Designing a minibinder for ribosome-binding factor A

The target is ribosome-binding factor A from an FCB group bacterium.

Target sequence: MTEHDLPKVKDVIEQTLRERCGDVFELIAVRPDFDQYGDEILVIKAIFNEDRLGAQRTSGLIRHLRPKLAEVGTEAFPIISFIAKSELRDRDLEAFRSY

Starting binder sequence: GISLEEAYKILIYLGKLQGLEEEVIPIAQEVIKILKEKGVKEVSLDKVALLYSFIEQIVESKNKEAAMKPLKEYIDIRFN

Modelled complex:
Amino acid sequence: MTEHDLPKVKDVIEQTLRERCGDVFELIAVRPDFDQYGDEILVIKAIFNEDRLGAQRTSGLIRHLRPKLAEVGTEAFPIISFIAKSELRDRDLEAFRSY
Amino acid sequence: GISLEEAYKILIYLGKLQGLEEEVIPIAQEVIKILKEKGVKEVSLDKVALLYSFIEQIVESKNKEAAMKPLKEYIDIRFN
């Protein structure tokens, strides 16, 4: 994935997450990476500011996200960590803001 | 909170609603085993819902090991 593509990829991820889960995220950090076999992944940290993020809000996310990512030019597999802001140390949150 | 047995049944039920029951079962069993090993007795429904979201992305992944890592990190953070 090229650095030209990353803004489009991040926009797709943010739009999809907010459309399906609502406006509950303080930060959505996206970083391209590779897994242990050299296959491209997208590391996504979705920091939510509510205590409740139910299954019906997050259900089907990967199935909806992958075709949209393909449309903007990446087959990288999205791996999403849903993290409550209240569970993060300030250092961790600051690190995710610099993605 | 609900017992781990009840949490397991809910995870399977959510998989069944999406036609993923058979793929969810082994992953949900591993999750319950991990929680038992950590001494967890009860889980809130909100945490069960997030556990299911992690399980779903493992089901969808070609690389189960890579997709399992966020789930294990979540358990370490939220059940410590």

All structures and binding effects described here are predicted by computation rather than measured in a laboratory.

1. The first mutant, E73D, shortens the binder's Glu73, which forms a salt bridge with target Lys45 from helix 4. Introducing E73D is predicted to leave binding intact. Asp73 keeps the charge but finds no steady partner, suggesting that the bridge contributes little. The starting design remains the parent sequence, the best design so far and the basis for the next mutant.

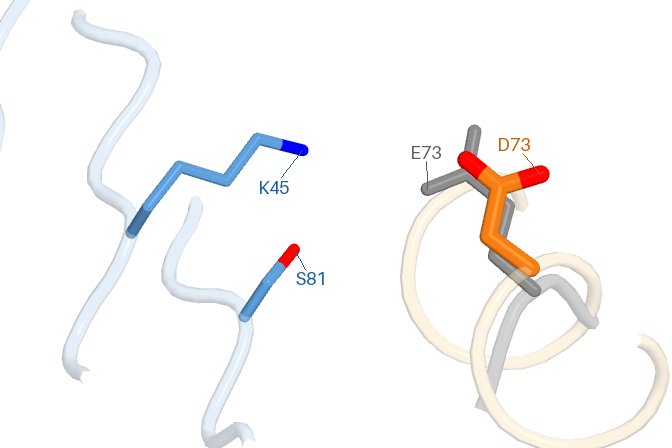
E73D near target Lys45 and Ser81, with the old side chain in gray, the new one in orange and target residues in blue. Dashes in these pictures mark polar contacts in a single prediction; a bond that most other predictions lack is treated as absent in the text.

2. P70I replaces a proline in binder helix 4 that rests against the target's strand residues Ile79 and Ser81. In the model, the P70I variant looks like neither a better nor a worse binder than the parent sequence. Ile70 still touches target Ile79, and gains and losses elsewhere seem to cancel. The substitution is not kept.

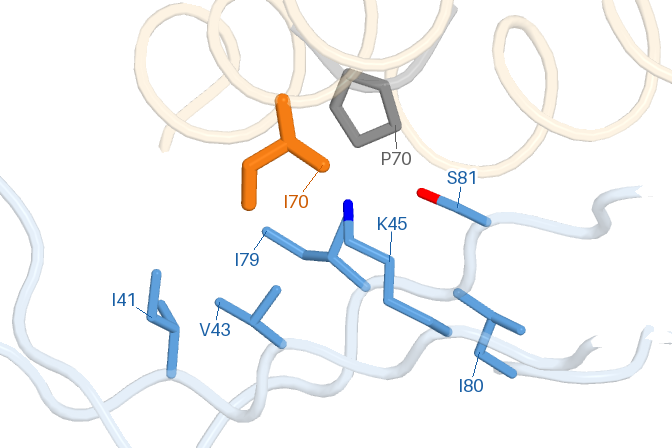
P70I with target Lys45, Ile79, Ile80 and Ser81.

3. The binder's Gln57, in helix 3, lies against target Ile62 and Ile80 and hydrogen-bonds to the backbone of the latter. Introduced into the parent sequence, Q57R produces a large predicted loss in binding. The mutant cannot be placed reliably on the target, so its contacts are unknown. A long, charged side chain is probably costly to bury among isoleucines.

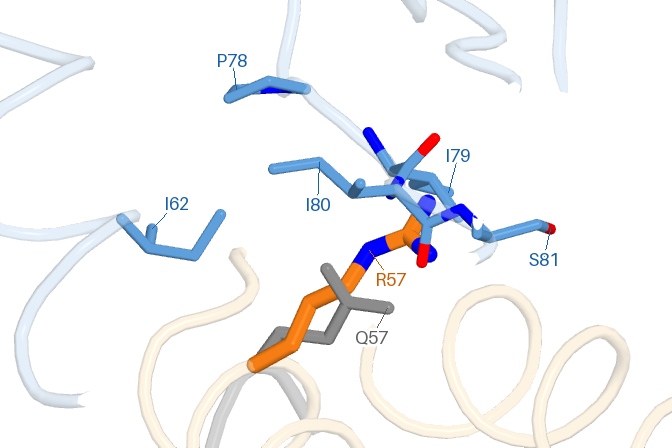
Q57R laid onto the earlier design's pose, with target Ile62, Ile79 and Ile80.

4. N63M alters the loop between binder helices 3 and 4, where Asn63 hydrogen-bonds to target Asp35 and Gln36 and touches Tyr37. Introducing N63M is expected to lower binding. No dependable arrangement of the complex emerges. Methionine cannot reproduce the amide's hydrogen bonds, which may matter on this polar stretch of the target.

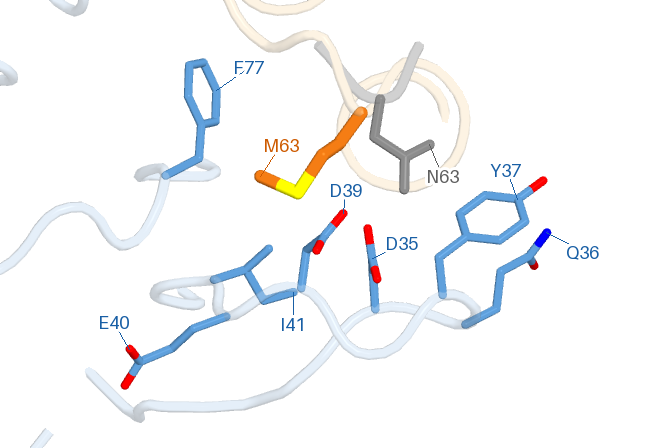
N63M with target Asp35, Gln36 and Tyr37.

5. E56K reverses the charge of Glu56 in binder helix 3, which touches target Ser59 and hydrogen-bonds to the backbone of Gly60. The E56K variant is modelled as a far worse binder than the parent sequence. Its position on the target is uncertain. A carboxylate can accept a hydrogen bond from a backbone NH, whereas lysine's side chain only donates, so an anchor is probably lost.

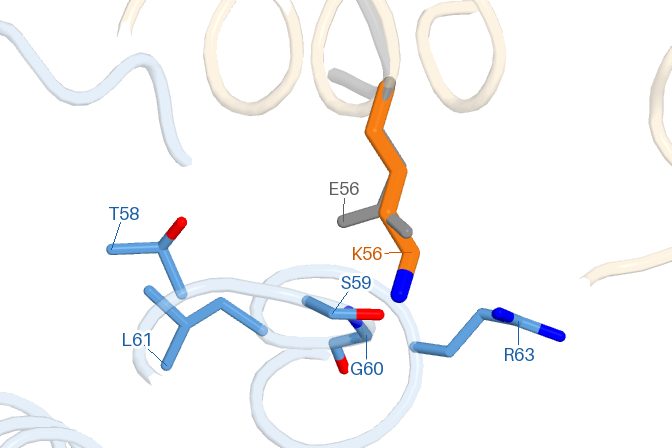
E56K laid onto the earlier design's pose, with target Ser59, Gly60 and Arg63.

6. N63P returns to the binder asparagine that meets target Asp35, Gln36 and Tyr37. Introduced into the parent sequence, N63P produces a computed loss in binding. Again, the model settles on no trustworthy complex. Proline restricts the loop's backbone and, like methionine, lacks a polar side chain, the simplest explanation for both results.

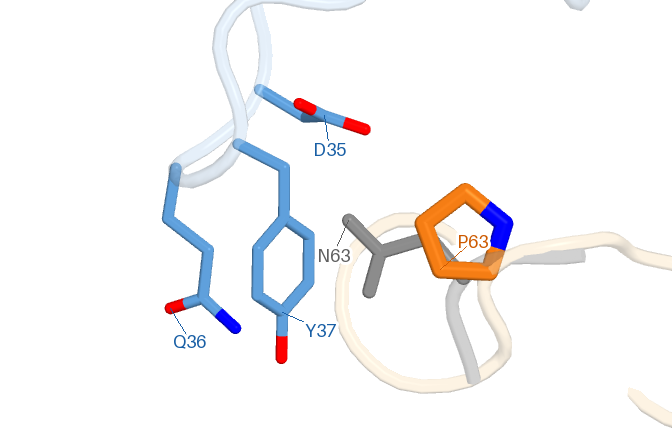
N63P with target Asp35, Gln36 and Tyr37.

7. A66T enlarges an alanine in binder helix 4 that only grazes target Asp35, Gln36 and Ile79. Introducing A66T is predicted to raise binding. Thr66 hydrogen-bonds to target Gln36 and sits against Ile79, while binder Gln18 gains a hydrogen bond to target Arg63. With a hydroxyl and a methyl group, threonine seems suited to this border between polar and nonpolar surface. This mutant becomes the parent sequence.

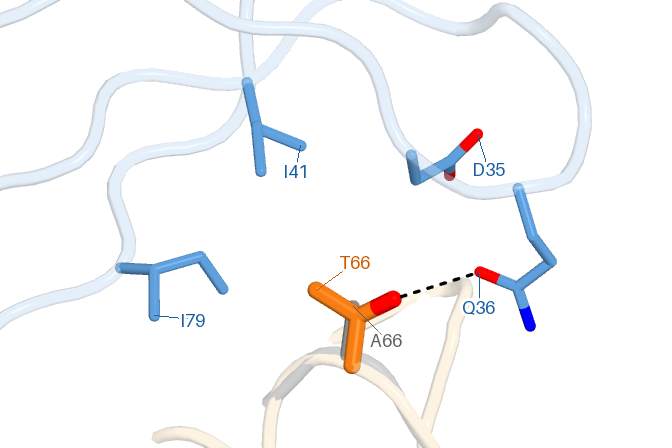
A66T with target Asp35, Gln36 and Ile79.

8. Q57M revisits the binder glutamine that touches target Ile62 and Ile80 and bonds to the Ile80 backbone. The Q57M variant looks like a better binder than the parent sequence in the prediction. Met57 gives up the hydrogen bond but nestles among target Ile62, Phe77, Ile79 and Ile80. A flexible, nonpolar chain probably fits this hydrophobic patch better than an amide or arginine's charge. The parent sequence now carries A66T+Q57M.

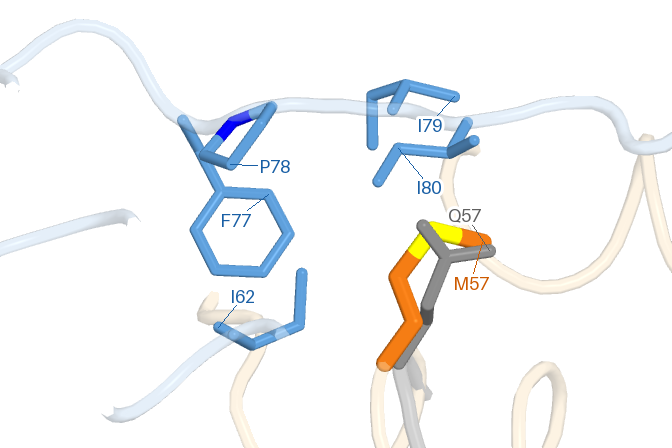
Q57M with target Ile62, Phe77, Ile79 and Ile80.

9. In the current parent sequence, Asp46 of binder helix 3 just brushes target Ala55. Introduced here, D46F produces a predicted loss in binding. Phe46 reaches target Phe48 and Leu53, but the binder's Asn63 and Thr66 trade their hydrogen bonds to target Gln36 for other partners. The ring may gain local contact at the expense of the fit elsewhere, and it is not kept.

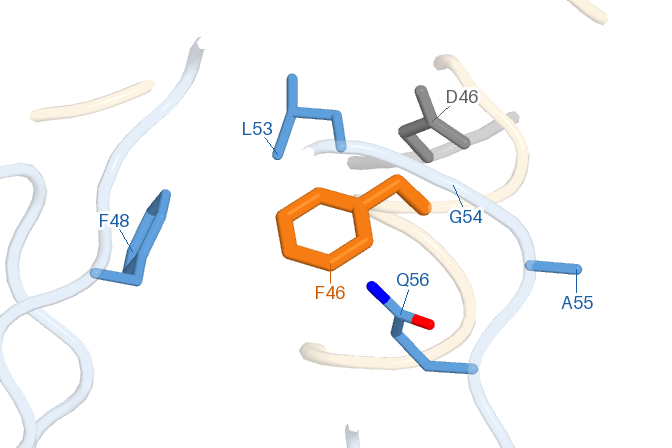
D46F with target Phe48, Leu53 and Ala55.

10. I77V trims a methyl group from Ile77 in binder helix 4, which leans on target Glu87. Introducing I77V is expected to leave binding about the same. Val77 keeps that contact, so the extra carbon appears dispensable. The parent sequence stays as it is.

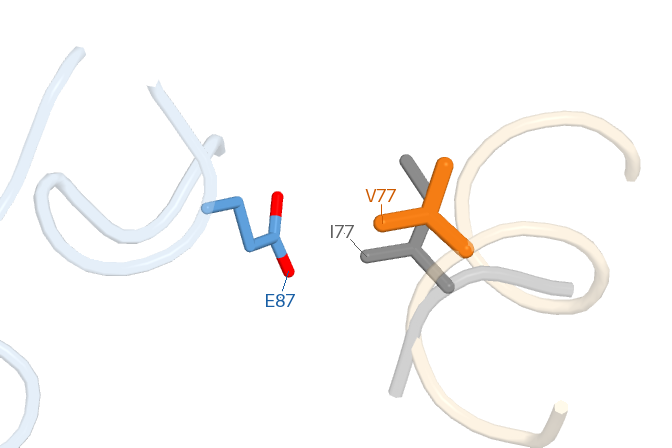
I77V with target Glu87.

11. L50F changes a leucine in binder helix 3 that contacts target Phe48 and Phe82. The L50F variant is modelled as a worse binder than the parent sequence. Phe50 retains target Phe82 and exchanges Phe48 for Leu53 and Ala55, while the binder's own Phe54 loses touch with target Phe82. The larger, rigid ring may crowd its neighbours, even though the surroundings are hydrophobic.

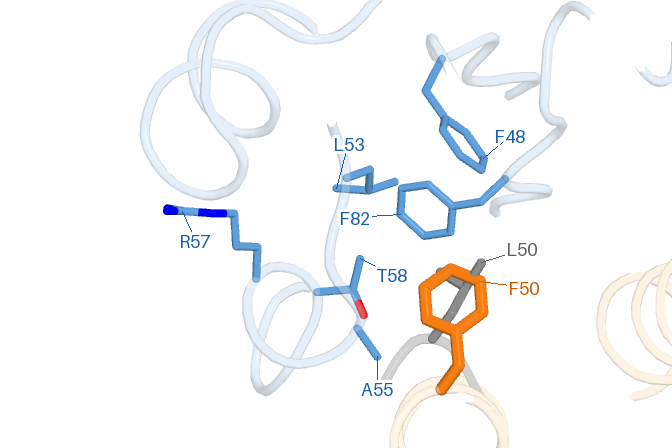
L50F with target Phe48, Leu53, Ala55 and Phe82.

12. The binder's Glu73 by now makes only glancing contact with target Ser81. Introduced into the parent sequence, E73F produces a computed loss in binding. Phe73 finds target Ile83, but the salt bridge from binder Arg78 to target Glu50 disappears, as does the contact of binder Glu60 with target Phe77. Since aspartate was tolerated earlier, this position may prefer a polar side chain to a bulky ring.

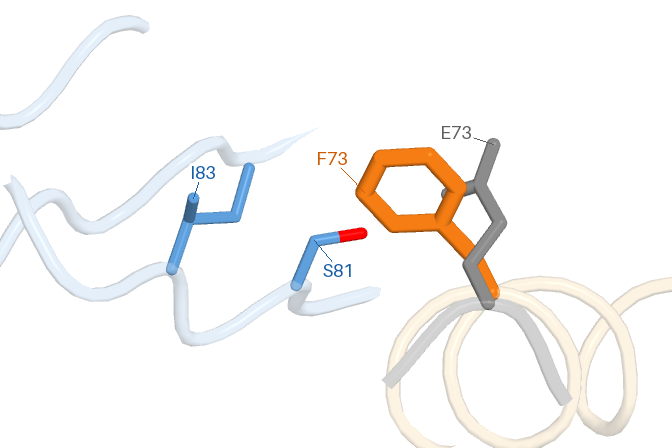
E73F with target Ser81 and Ile83.

13. L20F replaces a leucine in binder helix 2 that lies against target Arg63. Introducing L20F is predicted to leave binding essentially unchanged. Phe20 makes no lasting contact with the target, which suggests that the leucine's contribution is minor. The substitution is not carried forward.

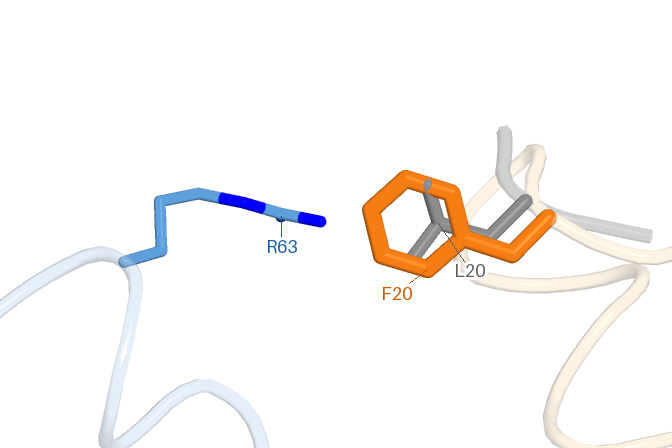
L20F with target Arg63.

14. Y74E puts an acid in place of Tyr74 in binder helix 4, which skims target Phe82. In the model, the Y74E variant looks like a far better binder than the parent sequence. Glu74 itself only brushes target Lys45 and Ser81, so its own contacts do not explain the gain. Elsewhere, binder Lys47 forms a salt bridge with target Glu87, and binder Leu14 and Glu56 meet target Ala55 and Ser59, respectively. Binder Leu50 and Phe54 let go of target Phe82. Removing the ring may allow the helices to settle differently. The parent sequence becomes A66T+Q57M+Y74E.

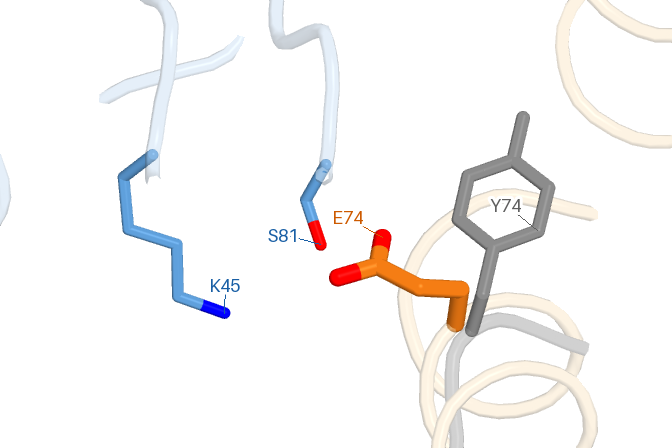
Y74E with target Lys45 and Ser81, the old binder laid onto the new pose.

15. Ser61, in the binder loop after helix 3, sits against target Phe77. Introduced into the parent sequence, S61K produces a large predicted loss in binding. Lys61 keeps that contact and forms salt bridges with target Asp35 and Asp39, but binder Lys62 loses its own bridge to Asp39. The new pairings may partly just replace an existing one, while burdening a spot suited to a small, neutral residue.

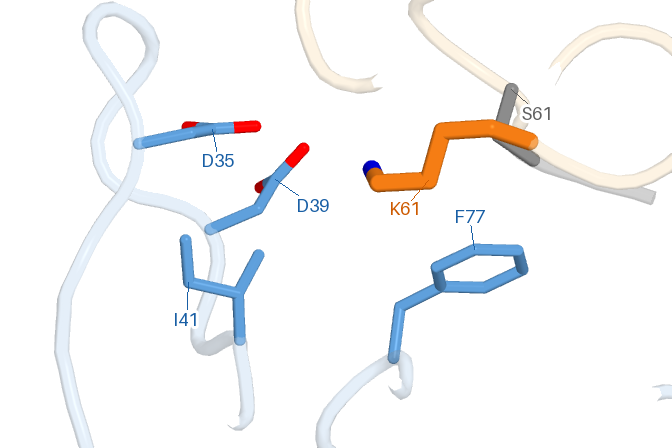
S61K with target Asp35, Asp39 and Phe77.

16. S61D places the opposite charge at the same binder serine beside target Phe77. Introducing S61D is expected to lower binding sharply. Asp61 still touches the ring, but binder Met57 no longer does. With both charges faring badly, the likely preference here is for a small, uncharged side chain.

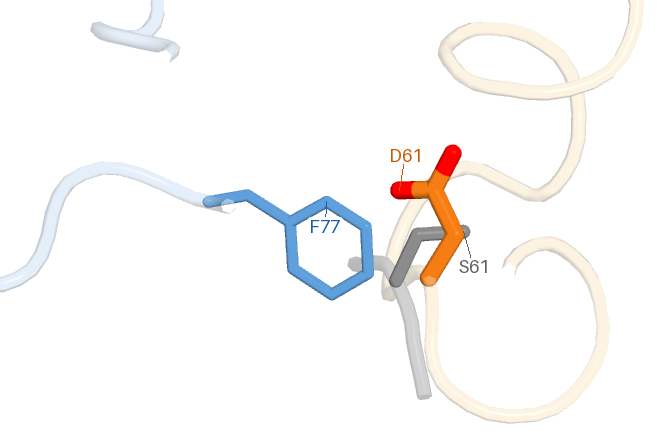
S61D with target Phe77.

17. E60P alters the end of binder helix 3, where Glu60 lies against target Ile62, Arg63 and Phe77 and holds Arg66 through a salt bridge and a backbone hydrogen bond. The E60P variant is modelled as a far worse binder than the parent sequence. Pro60 retains only target Ile62 and Phe77, the binder shifts, and the bridge from binder Lys47 to target Glu87 breaks. Proline removes the charge facing the arginines and probably distorts the helix too.

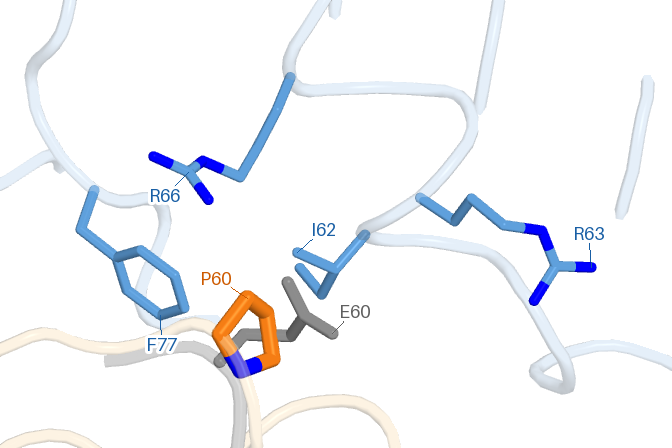
E60P with target Ile62, Arg63, Arg66 and Phe77.

18. E56H replaces the binder glutamate that touches target Ser59 and bonds to the Gly60 backbone. Introduced into the parent sequence, E56H produces a large computed loss in binding. As with lysine, no reliable placement is found. Histidine can accept a hydrogen bond, but it lacks glutamate's reach and negative charge, which this target loop seems to favor.

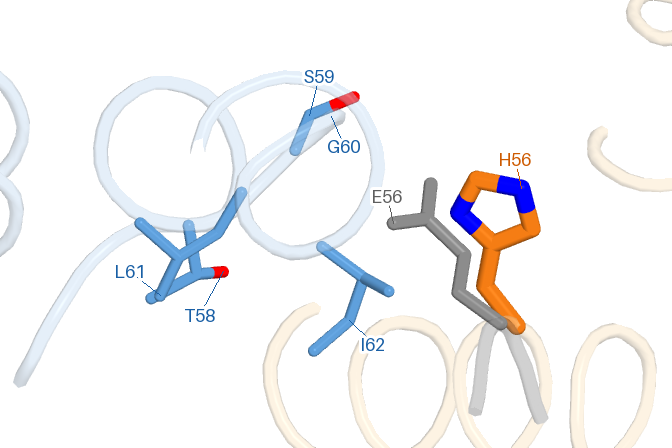
E56H with target Ser59, Gly60 and Leu61.

19. K69T shortens Lys69 in binder helix 4, which has only marginal contact with target Gln36. Introducing K69T is predicted to lower binding greatly. Thr69 has no steady partner, and farther away binder Glu60 loses its salt bridge to target Arg66 and binder Leu14 leaves target Ala55. The local contacts do not account for so large an effect, though threonine's branched side chain may unsettle the helix. The parent sequence is retained.

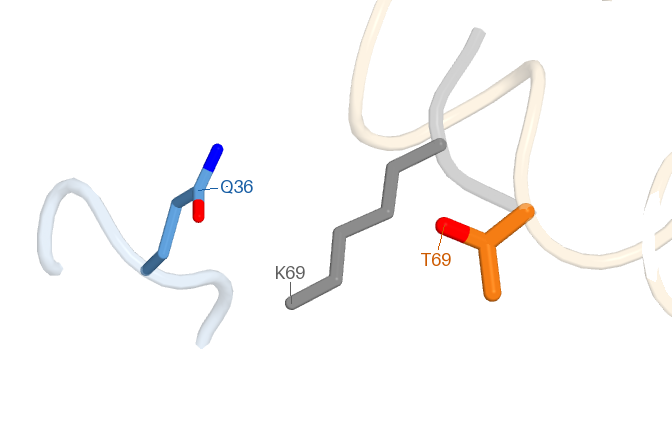
K69T with target Gln36.

The best design overall carries A66T+Q57M+Y74E. It is predicted to bind far better than the starting design, and its interface is modelled with confidence.

Final binder sequence: GISLEEAYKILIYLGKLQGLEEEVIPIAQEVIKILKEKGVKEVSLDKVALLYSFIEMIVESKNKETAMKPLKEEIDIRFN

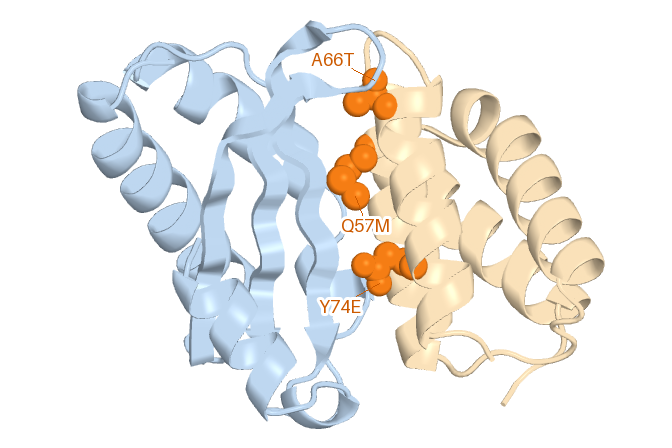
The whole final complex, with the target in pale blue, the binder in pale orange and the side chains that differ from the start as orange spheres.

The predictions favor a binder that covers the target's hydrophobic patch of Ile62, Phe77, Ile79 and Ile80 with a flexible, nonpolar side chain, here Met57. Beside it, they favor glutamates at binder positions 56 and 60, the first bonded to the backbone of target Gly60 and the second paired with target Arg66.

Toward target Asp35, Gln36 and Tyr37, compact polar residues are preferred, with asparagine at binder position 63 and threonine at 66, although their exact partners vary between models. Binder position 61 does best with a small, neutral serine against target Phe77. Binder Lys47 and Lys62 add salt bridges to target Glu87 and Asp39, respectively, though neither position was varied. Glutamate over tyrosine at binder position 74, and lysine over threonine at 69, are strongly favored despite little direct contact.

On the binder, the predictions argue against arginine at 57, either charge at 61, lysine or histidine at 56, proline at 60 or 63, and methionine at 63. They also disfavor phenylalanine at 46, 50 and 73: each ring finds new hydrophobic contacts, yet modelled binding falls, so a local gain is worth keeping only when the whole complex benefits.